Antibody Fv variants against thioredoxin domain-containing protein 17

Target, thioredoxin domain-containing protein 17: MRLQELLSEIDRNAGKNIFIYFTGSKDKDGKSWCPDCNVADPVITDCATKLPEDSVLIRCEVGDRPTWKDPNNEYRKHDKLRLTCVPTLIKWGTQQRLNDVQCGKRDLVEMLLES

Starting Fv, numbered sequentially along each chain: VH: EVQLVESGGGLVQPGGSLRLSCAASGFTFSLYDMNWVRQAPGKGLEWVGEIEVELYGGTTHYAESVKGRFTISRDDSKNSLYLQMNSLKTEDTAVYYCARLGYDFGDPDDPDYYKQPWGQGTTVTVSS VL: DIVMTQTPLSLSVTPGQPASISCKSSQSLLANNGKNLLNWVLQKPGQSPQRLIYEASKRASGVPDRFSGSGSGTDFTLKISRVEAEDVGVYYCMQDYNDITFGQGTKLEIK

Predicted complex (target, then binder):
């Protein structure tokens, strides 16, 4: 997903509680180059099924490994994102975030999504 | 000037251990993934492994031929890269290079970013 | 592992004549950001390797313009428009898409 697509999706959901899950892209076999993303993906997917109607989770694939590691990656450079790891889960419009290890921990994910 | 200088090579018996060091200077070492590459006598280049920047958790990746036997580490305070080699085999005989390869948190506007520096190598000989 | 296959493995060239080296990868090296993660590296006799080309077609600083890289995805070519004596050595293609792998090398000699 490109940054402009993400920003458009955020605009379409104005007025909702917006959560954004940044994760490494999957190959043709459905496996990510990012081990922590493979651990977190099923946890995030399951927790997202329990969101109330006034909340939305946007899944943002940041690209393959060389695209993520490029220092000019748009998700690293955007002033409101400034990602340093994948996976990352954020509540848009706040300072609340989960880092790569935390995204694999169901209790922490549920806590952020219920905030 | 960007420099990488390997040391610690020598003669070791099969099953032995050896630790290589790489001293870096002329760039902000902590912003770059670092690599070990080896070249057996009369052979081509073979990647040994990589250690990522601490910002990515300092993750290591290894070629299958060395996995479980070799360990890469770094000390950003000393601008140093290390290769611990255990359970050495005769096929590990090579010149070992440290190199700055791939993309990382370096500054692509720095003219030295794209140079991809290599050290001069240190020779490891595994023989009875 | 991504396997890199070079052809030819040896090349003997009259000075002033062109040279061409092919590199094929077992999978695409085209990243989602549109960059091909393919490099050409030269090892001159008795020296450490040095990068000539990055991102398939971009010359590293100080590399003469007689060196050019081309290709995308799985098929890549290094061309030397007019070979000079200082060009002797072994040329490697190297992928940095996922970990790092080298081709077998192409030894360039002057005949």
């Amino acid at each position: 997903m490109r940054l402009q697509e993400l920003l458009s999706e955020i605009d379409r959901n104005a007025g909702k509680n917006i959560f954004i899950y940044f994760t490494g892209s999957k190959d043709k076999d459905g496996k990510s180059w990012c081990p922590d993303c493979n651990v977190a993906d099923p946890v995030i997917t399951d927790c997202a099924t329990k969101l109330p109607e006034d909340s939305v989770l946007i899944r943002c694939e940041v690209g393959d490994r060389p695209t993520w590691k490029d220092p000019n990656n748009e998700y690293r450079k955007h002033d409101k994102l400034r990602l340093t790891c994948v996976p990352t889960l954020i509540k848009w419009g706040t300072q609340q975030r989960l880092n790569d290890v935390q995204c694999g921990k169901r209790d922490l994910v549920e806590m952020l999504l219920e905030s | 000037e960007v420099q990488l200088v390997e040391s610690g090579g020598g003669l070791v018996q099969p099953g032995g251990s050896l630790r290589l060091s790489c001293a870096a200077s002329g760039f902000t070492f902590s912003l770059y993934d670092m690599n070990w590459v080896r070249q057996a006598p009369g052979k081509g280049l073979e990647w040994v492994g990589e250690i990522e920047v601490e910002l990515y958790g300092g993750t290591t990746h290894y070629a299958e031929s060395v996995k479980g036997r070799f360990t890469i580490s770094r000390d950003d305070s000393k601008n140093s890269l290390y290769l611990q080699m255990n359970s050495l085999k005769t096929e590990d005989t090579a010149v070992y290079y440290c190199a700055r390869l791939g993309y990382d948190f370096g500054d692509p506007d720095d003219p030295d970013y794209y140079k991809q520096p290599w050290g001069q190598g240190t020779t490891v000989t595994v023989s009875s | 592992d991504i396997v890199m296959t070079q052809t030819p493995l040896s090349l003997s060239v009259t000075p002033g004549q062109p040279a061409s080296i092919s590199c094929k990868s077992s999978q695409s090296l085209l990243a989602n950001n549109g960059k091909n993660l393919l490099n050409w590296v030269l090892q001159k006799p008795g020296q450490s390797p040095q990068r000539l080309i990055y991102e398939a077609s971009k010359r590293a600083s100080g590399v003469p313009d007689r060196f050019s890289g081309s290709g995308s995805g799985t098929d890549f070519t290094l061309k030397i428009s007019r070979v000079e004596a200082e060009d002797v050595g072994v040329y490697y293609c190297m992928q940095d898409y996922n970990d790092i792998t080298f081709g077998q090398g192409t030894k360039l000699e002057i005949k």

All structures and binding effects described here are computed estimates, and confirming them would take experiments.

Round 1. The mutation L:Tyr97Asn, in CDR-L3, came out far behind the starting design in the prediction (H: and L: mark the binder's heavy and light chains, and unprefixed residues are the target's). The tyrosine had hydrogen-bonded to Asp64 and rested against Asp64 and Pro66. The variant could not be placed reliably on the target, possibly because asparagine has neither the reach of tyrosine nor a ring to lay against proline. The starting design remained the running best.

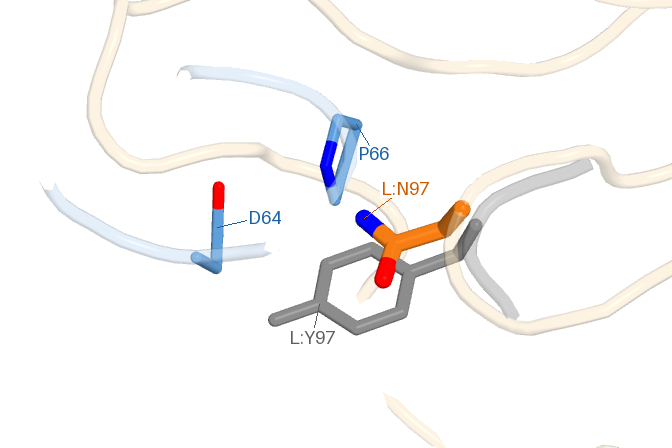
L:Tyr97Asn is shown with the old side chain in gray, the new one in orange, and target residues Asp64 and Pro66 in blue. Dashes in these pictures mark polar contacts in a single prediction; only those that persist from model to model count as bonds in the text.

Round 2. With H:Tyr56Glu, in CDR-H2, predicted affinity rose. The tyrosine had lain against Lys69 and Arg76, hydrogen-bonding to the latter, whereas glutamate formed salt bridges with both. H:Phe105 also gained contact with Thr84. A carboxylate probably complemented these basic residues better than a neutral ring did, and the variant became the running best.

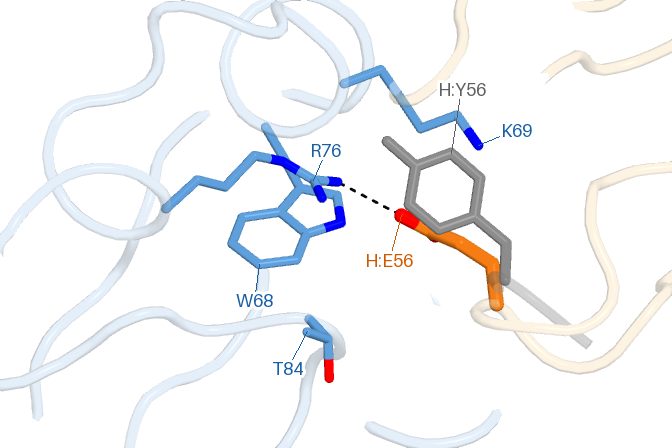
H:Tyr56Glu is shown with target residues Trp68, Lys69, Arg76 and Thr84.

Round 3. L:Asn32Ser, in CDR-L1, was predicted to weaken binding and was not kept. Serine preserved the backbone-mediated hydrogen bonds with Asp64 and Thr67 and added side-chain bonds to both, but lost the asparagine's close fit against Asp64. Extra hydrogen bonds thus did not guarantee a gain, and the contacts gave no clear reason for the decline.

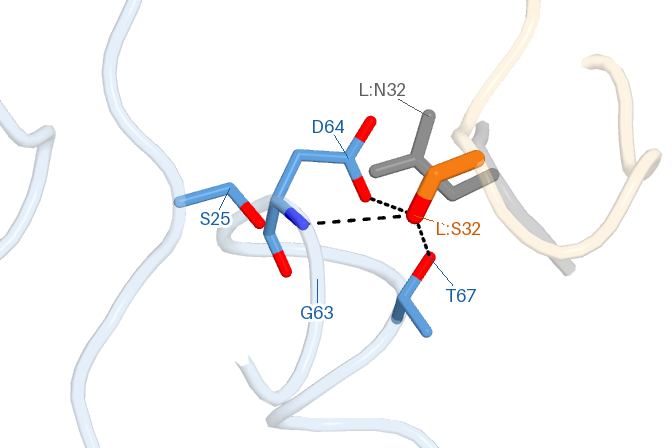
L:Asn32Ser appears beside target residues Ser25, Gly63, Asp64 and Thr67.

Round 4. Predicted affinity fell sharply with H:Phe105Lys/L:Ala31Arg, in CDR-H3 and CDR-L1. The phenylalanine had leaned on Arg76 and Thr84, and the alanine on Pro66, but the variant yielded no dependable model of the complex. Lysine may have been repelled by Arg76, or arginine may have crowded Pro66. The two effects could not be separated, and the pair was dropped.

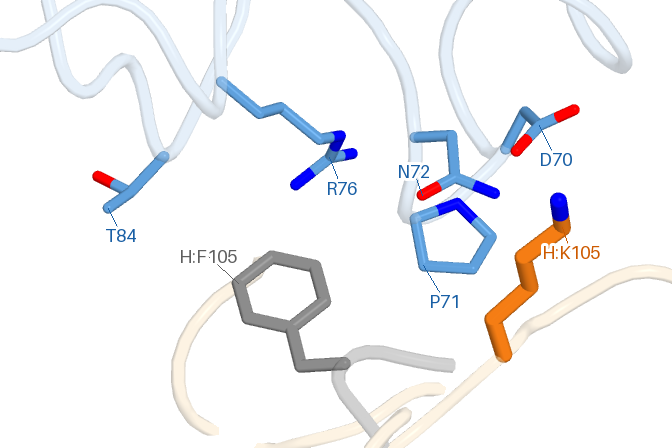
H:Phe105Lys is shown with the variant laid onto the earlier design's pose, near target residues Asp70, Pro71, Asn72, Arg76 and Thr84.

Round 5. The CDR-H3 pair H:Tyr103Trp/H:Phe105Thr came out level with the running best in the prediction and was not adopted. Tryptophan extended the tyrosine's contact with Lys69 to Pro66 and Asp70. Threonine gave up the phenylalanine's packing against Arg76 and Thr84 and only grazed Pro71 and Arg76. A gain may have offset a loss, or both changes may have mattered little.

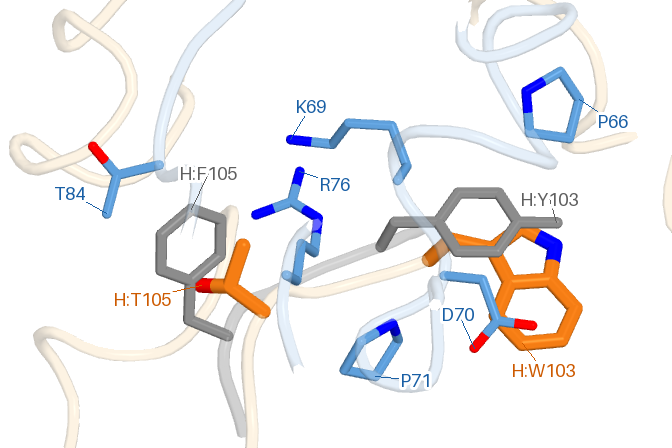
H:Tyr103Trp/H:Phe105Thr is drawn with target residues Pro66, Lys69, Asp70, Pro71, Arg76 and Thr84.

Round 6. H:Leu55Gly, in CDR-H2, left predicted affinity about the same, so the running best stood. In that design the leucine only brushed Thr84, and glycine made similarly faint contact with Thr84 and Cys85. The side chain appeared to contribute little to the interface.

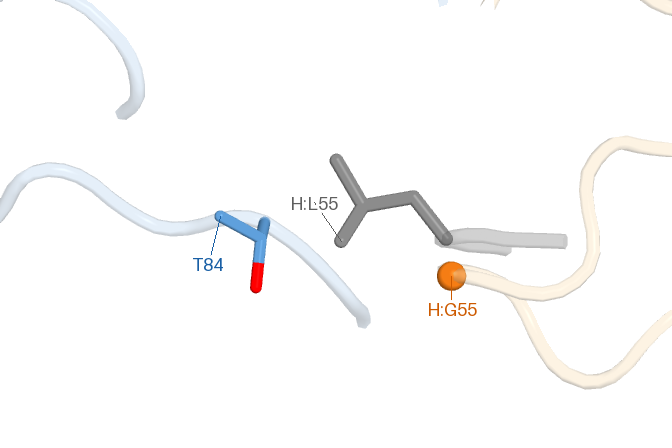
H:Leu55Gly is shown next to target residue Thr84.

Round 7. H:Phe105Gln was neither superior nor inferior by the score, and phenylalanine was retained. Glutamine replaced the ring's contacts with Arg76 and Thr84 by a hydrogen bond to Arg76. This suggested that a neutral polar group could serve here about as well as an aromatic one.

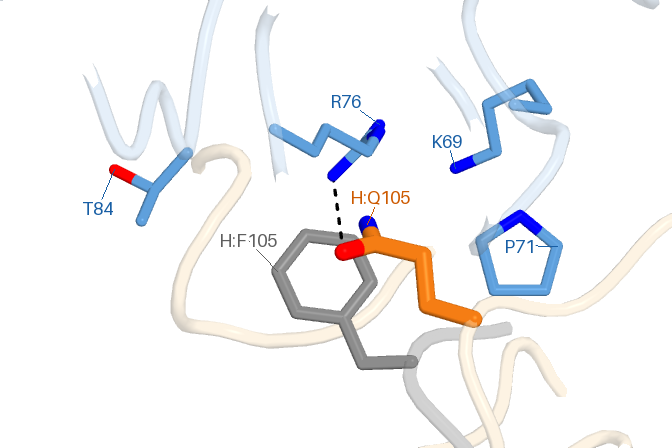
H:Phe105Gln appears with target residues Lys69, Pro71, Arg76 and Thr84.

Round 8. H:Glu50Ile/H:Tyr103His, in CDR-H2 and CDR-H3, made no appreciable difference to predicted binding and was set aside. Isoleucine lost the glutamate's salt bridge to Arg65 and found no lasting partner. Histidine only skimmed Lys69 and Pro71, where tyrosine had pressed against Lys69. The lost bridge may have been dispensable because H:Glu52 also paired with Arg65.

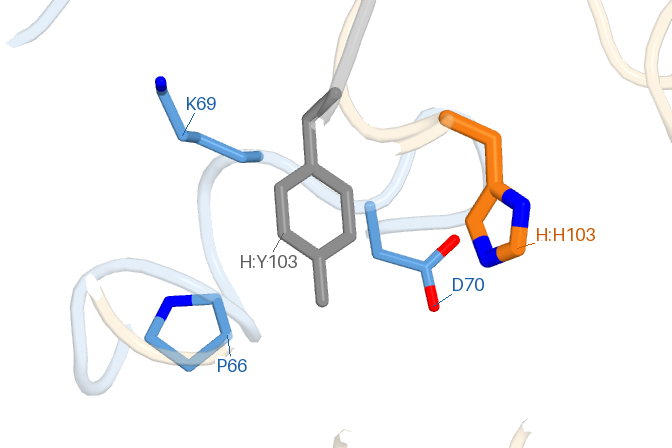
H:Tyr103His is shown with target residues Pro66, Lys69 and Asp70.

Round 9. H:Asp33Thr/H:Asp104Gly, in CDR-H1 and CDR-H3, was expected to enhance affinity and became the running best. Threonine gave up a salt bridge to Lys69 and made no consistent target contact. H:Asp104 had lightly touched Lys69 and Pro71, and glycine kept only the faint contact with Pro71. Elsewhere, L:Asn32 settled against Thr67 and H:Phe105 left Thr84. These contacts did not explain the gain, although glycine could have eased the loop's conformation or removed a poorly placed charge.

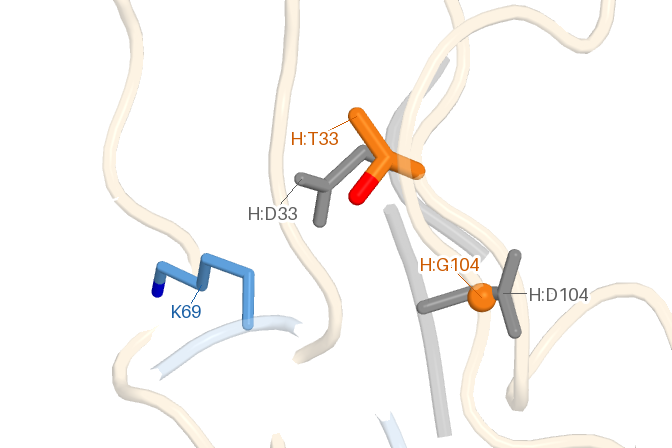
H:Asp33Thr/H:Asp104Gly is drawn with target residue Lys69.

Round 10. H:Glu52Tyr, in CDR-H2, was inferior by the score and was discarded. Glutamate had formed salt bridges with both Arg65 and Lys69, while tyrosine hydrogen-bonded to Arg65 and lay alongside Lys69. Neutral contacts with the same partners apparently could not replace a negative charge between them.

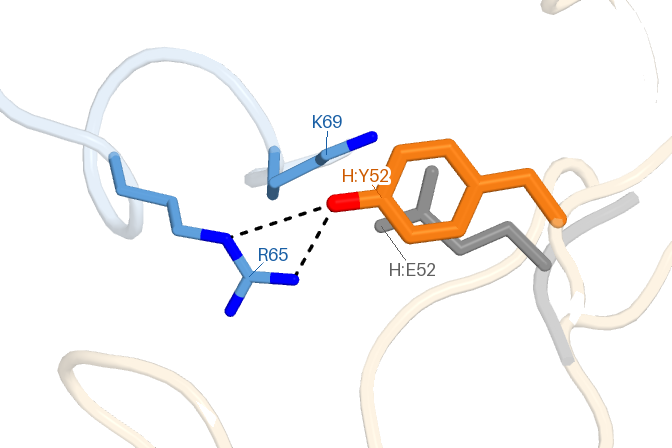
H:Glu52Tyr is shown with target residues Arg65 and Lys69.

Round 11. The reversion H:Thr33Asp left predicted affinity essentially unchanged, and the running best kept its threonine. Aspartate restored the salt bridge to Lys69, which perhaps added little because H:Glu52 and H:Glu56 already engaged that lysine. Since either residue served at this position, the gain in round 9 most likely came from H:Asp104Gly.

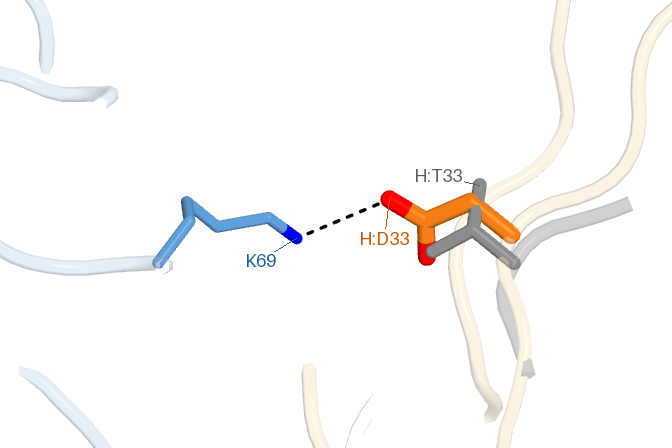
H:Thr33Asp appears beside target residue Lys69.

Round 12. H:Thr33Asp/H:Tyr113Ile, which joined the same reversion to a CDR-H3 mutation, came out ahead in the prediction and became the running best. Aspartate again bridged to Lys69, and isoleucine only brushed Pro71, on which the tyrosine had rested. H:Tyr103 moved from Lys69 to Pro71, the backbone of H:Gly104 hydrogen-bonded to Arg76, and H:Phe105 regained Thr84. H:Glu56 lost its bridge to Arg76, and L:Asn32 its packing against Thr67. The reversion alone had been neutral, so the gain pointed to H:Tyr113Ile, whose smaller side chain may have let CDR-H3 resettle.

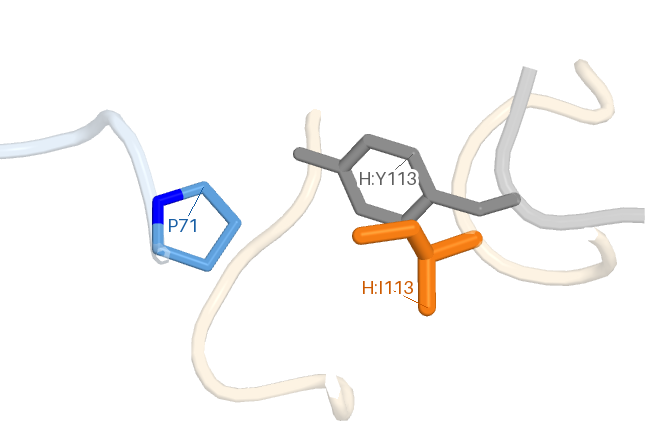
H:Tyr113Ile is shown with target residue Pro71.

Round 13. H:Glu52Trp/L:Tyr97Ala was predicted to weaken binding greatly and was not kept. Tryptophan exchanged the salt bridges with Arg65 and Lys69 for packing against the target's Trp33 and Arg65. Alanine lost the hydrogen bond to Asp64 and scarcely reached Pro66. The Fv shifted on the target, so that Arg65 paired with H:Asp33 and H:Glu56 instead of H:Glu50, H:Glu56 lost its bridge to Lys69, and H:Phe105 moved from Thr84 to Trp68. Given rounds 1 and 10, either mutation could have contributed.

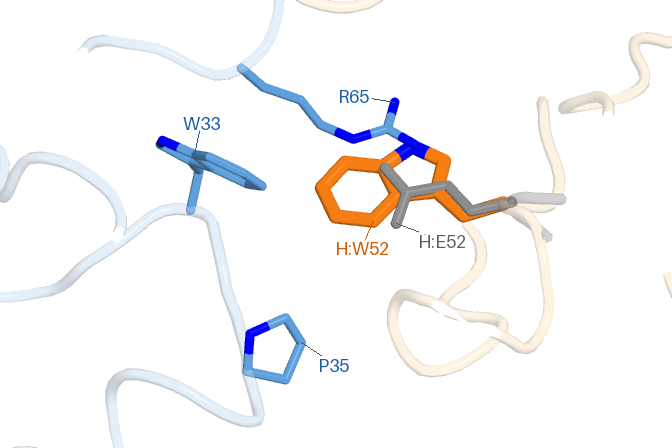
H:Glu52Trp is shown with the old binder laid onto the new pose, near target residues Trp33, Pro35 and Arg65.

Round 14. With H:Asp33Lys/H:Glu56Phe, predicted affinity fell steeply, leaving the running best in place. Both acidic residues had formed salt bridges with Lys69, and the glutamate had also hydrogen-bonded to Trp68. The variant's position on the target was too uncertain to assign contacts. Reversing one charge and removing another plausibly made the site inhospitable to Lys69, though the share of each was unknown.

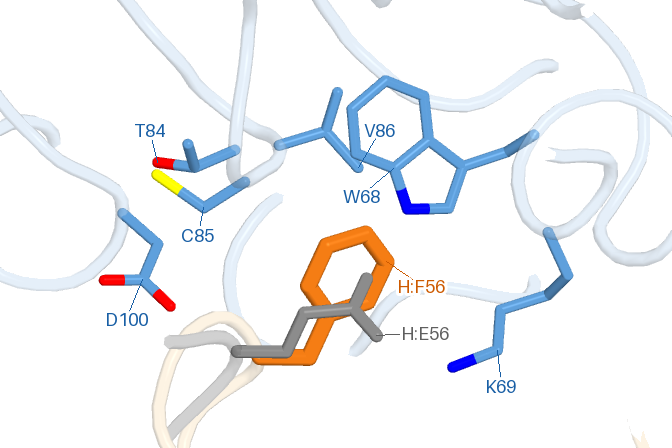
H:Glu56Phe is shown with the variant laid onto the earlier design's pose, near target residues Trp68, Lys69, Thr84, Cys85, Val86 and Asp100.

Round 15. H:Pro108Ile, in CDR-H3, was expected to reduce affinity and was not carried forward. Proline had sat against Pro71 and Asn72, whereas isoleucine contacted Pro71 and Lys77. H:Glu56 recovered its bridge to Arg76 and H:Ile113 closed onto Pro71, without making up the deficit. The lost Asn72 contact, or the loss of proline's restraint on the loop, may have been responsible.

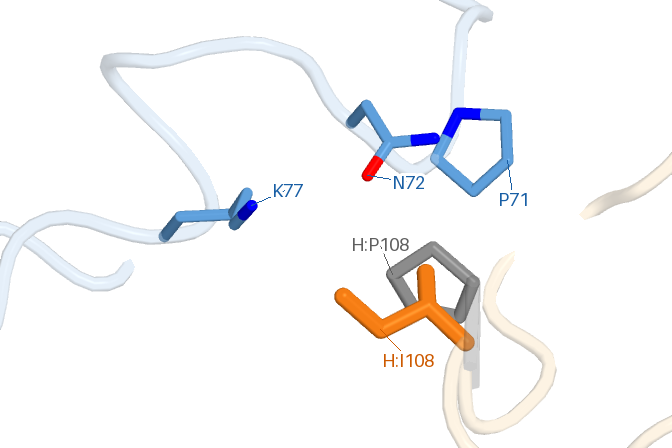
H:Pro108Ile is drawn with target residues Pro71, Asn72 and Lys77.

Round 16. H:Phe105Asp/L:Asn32His was far inferior by the score and was dropped. Aspartate abandoned Arg76 and Thr84 and only grazed Lys69, while histidine reproduced the asparagine's contacts with Asp64 and Thr67. The hydrogen bonds from H:Gly104 to Arg76 and from H:Glu56 to Trp68 disappeared, although H:Glu56 bridged to Arg76 and H:Ile113 rested on Pro71. The contacts cast more suspicion on the aspartate, added to an already acidic loop, but neither mutation was tested alone.

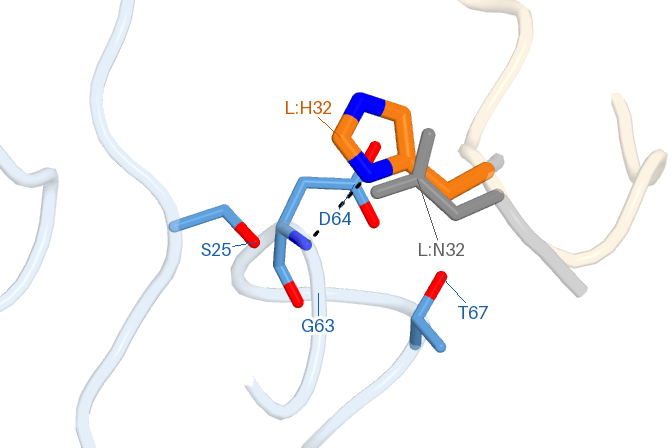
L:Asn32His appears with target residues Ser25, Gly63, Asp64 and Thr67.

Round 17. H:Ile113Met/L:Asn32Tyr roughly matched the running best in the prediction and did not replace it. Methionine made fuller contact with Pro71 than isoleucine had. Tyrosine kept the hydrogen bonds from its own backbone to Asp64 and Thr67, but lost the asparagine's side-chain contacts with Asp64. It instead bonded to the backbone of Met1 and lay against Arg2, Gly63 and Thr67. The broader contact brought no evident net benefit.

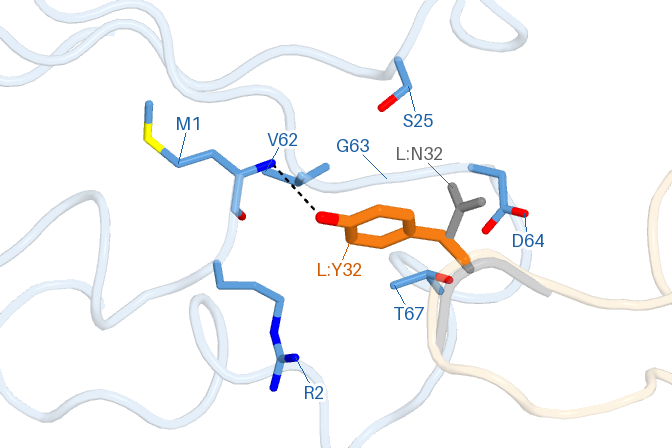
L:Asn32Tyr is shown with target residues Met1, Arg2, Ser25, Val62, Gly63, Asp64 and Thr67.

The best design overall was that of round 12, which differed from the start by H:Tyr56Glu/H:Asp104Gly/H:Tyr113Ile. It came out far ahead of the start in the prediction, and its interface was modelled with confidence.

Final Fv: VH: EVQLVESGGGLVQPGGSLRLSCAASGFTFSLYDMNWVRQAPGKGLEWVGEIEVELEGGTTHYAESVKGRFTISRDDSKNSLYLQMNSLKTEDTAVYYCARLGYGFGDPDDPDIYKQPWGQGTTVTVSS VL: DIVMTQTPLSLSVTPGQPASISCKSSQSLLANNGKNLLNWVLQKPGQSPQRLIYEASKRASGVPDRFSGSGSGTDFTLKISRVEAEDVGVYYCMQDYNDITFGQGTKLEIK

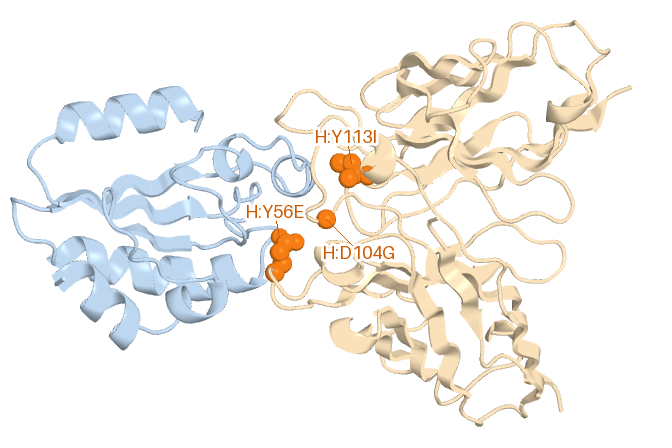
The whole final complex is shown with the target in pale blue, the binder in pale orange, and the side chains that differ from the start as orange spheres.

Against this target, the predictions favored acidic heavy-chain side chains facing Arg65 and Lys69. H:Glu52 and H:Glu56 had the clearest support, each being preferred to tyrosine, while the salt bridges from H:Asp33 and H:Glu50 appeared dispensable. On the light chain, they favored the aromatic L:Tyr97 against Asp64 and Pro66, and L:Asn32 over serine beside Asp64 and Thr67. The modelled interface also placed L:Ala31 and L:Leu37 against Pro66, and L:Asn33 and L:Lys35 at Asp70, though none of these was varied alone.

Near Pro71, Asn72 and Arg76, the predictions favored a CDR-H3 with the flexible H:Gly104, the rigid H:Pro108 and an aliphatic residue such as H:Ile113, while H:Phe105 could give way to neutral glutamine. They argued against shrinking L:Tyr97, putting aromatic rings in place of H:Glu52 or H:Glu56, and exchanging H:Pro108 for isoleucine. With less certainty, because the evidence came from paired mutations, they also argued against a charge of either sign in place of H:Phe105 and against basic residues in place of H:Asp33 or L:Ala31.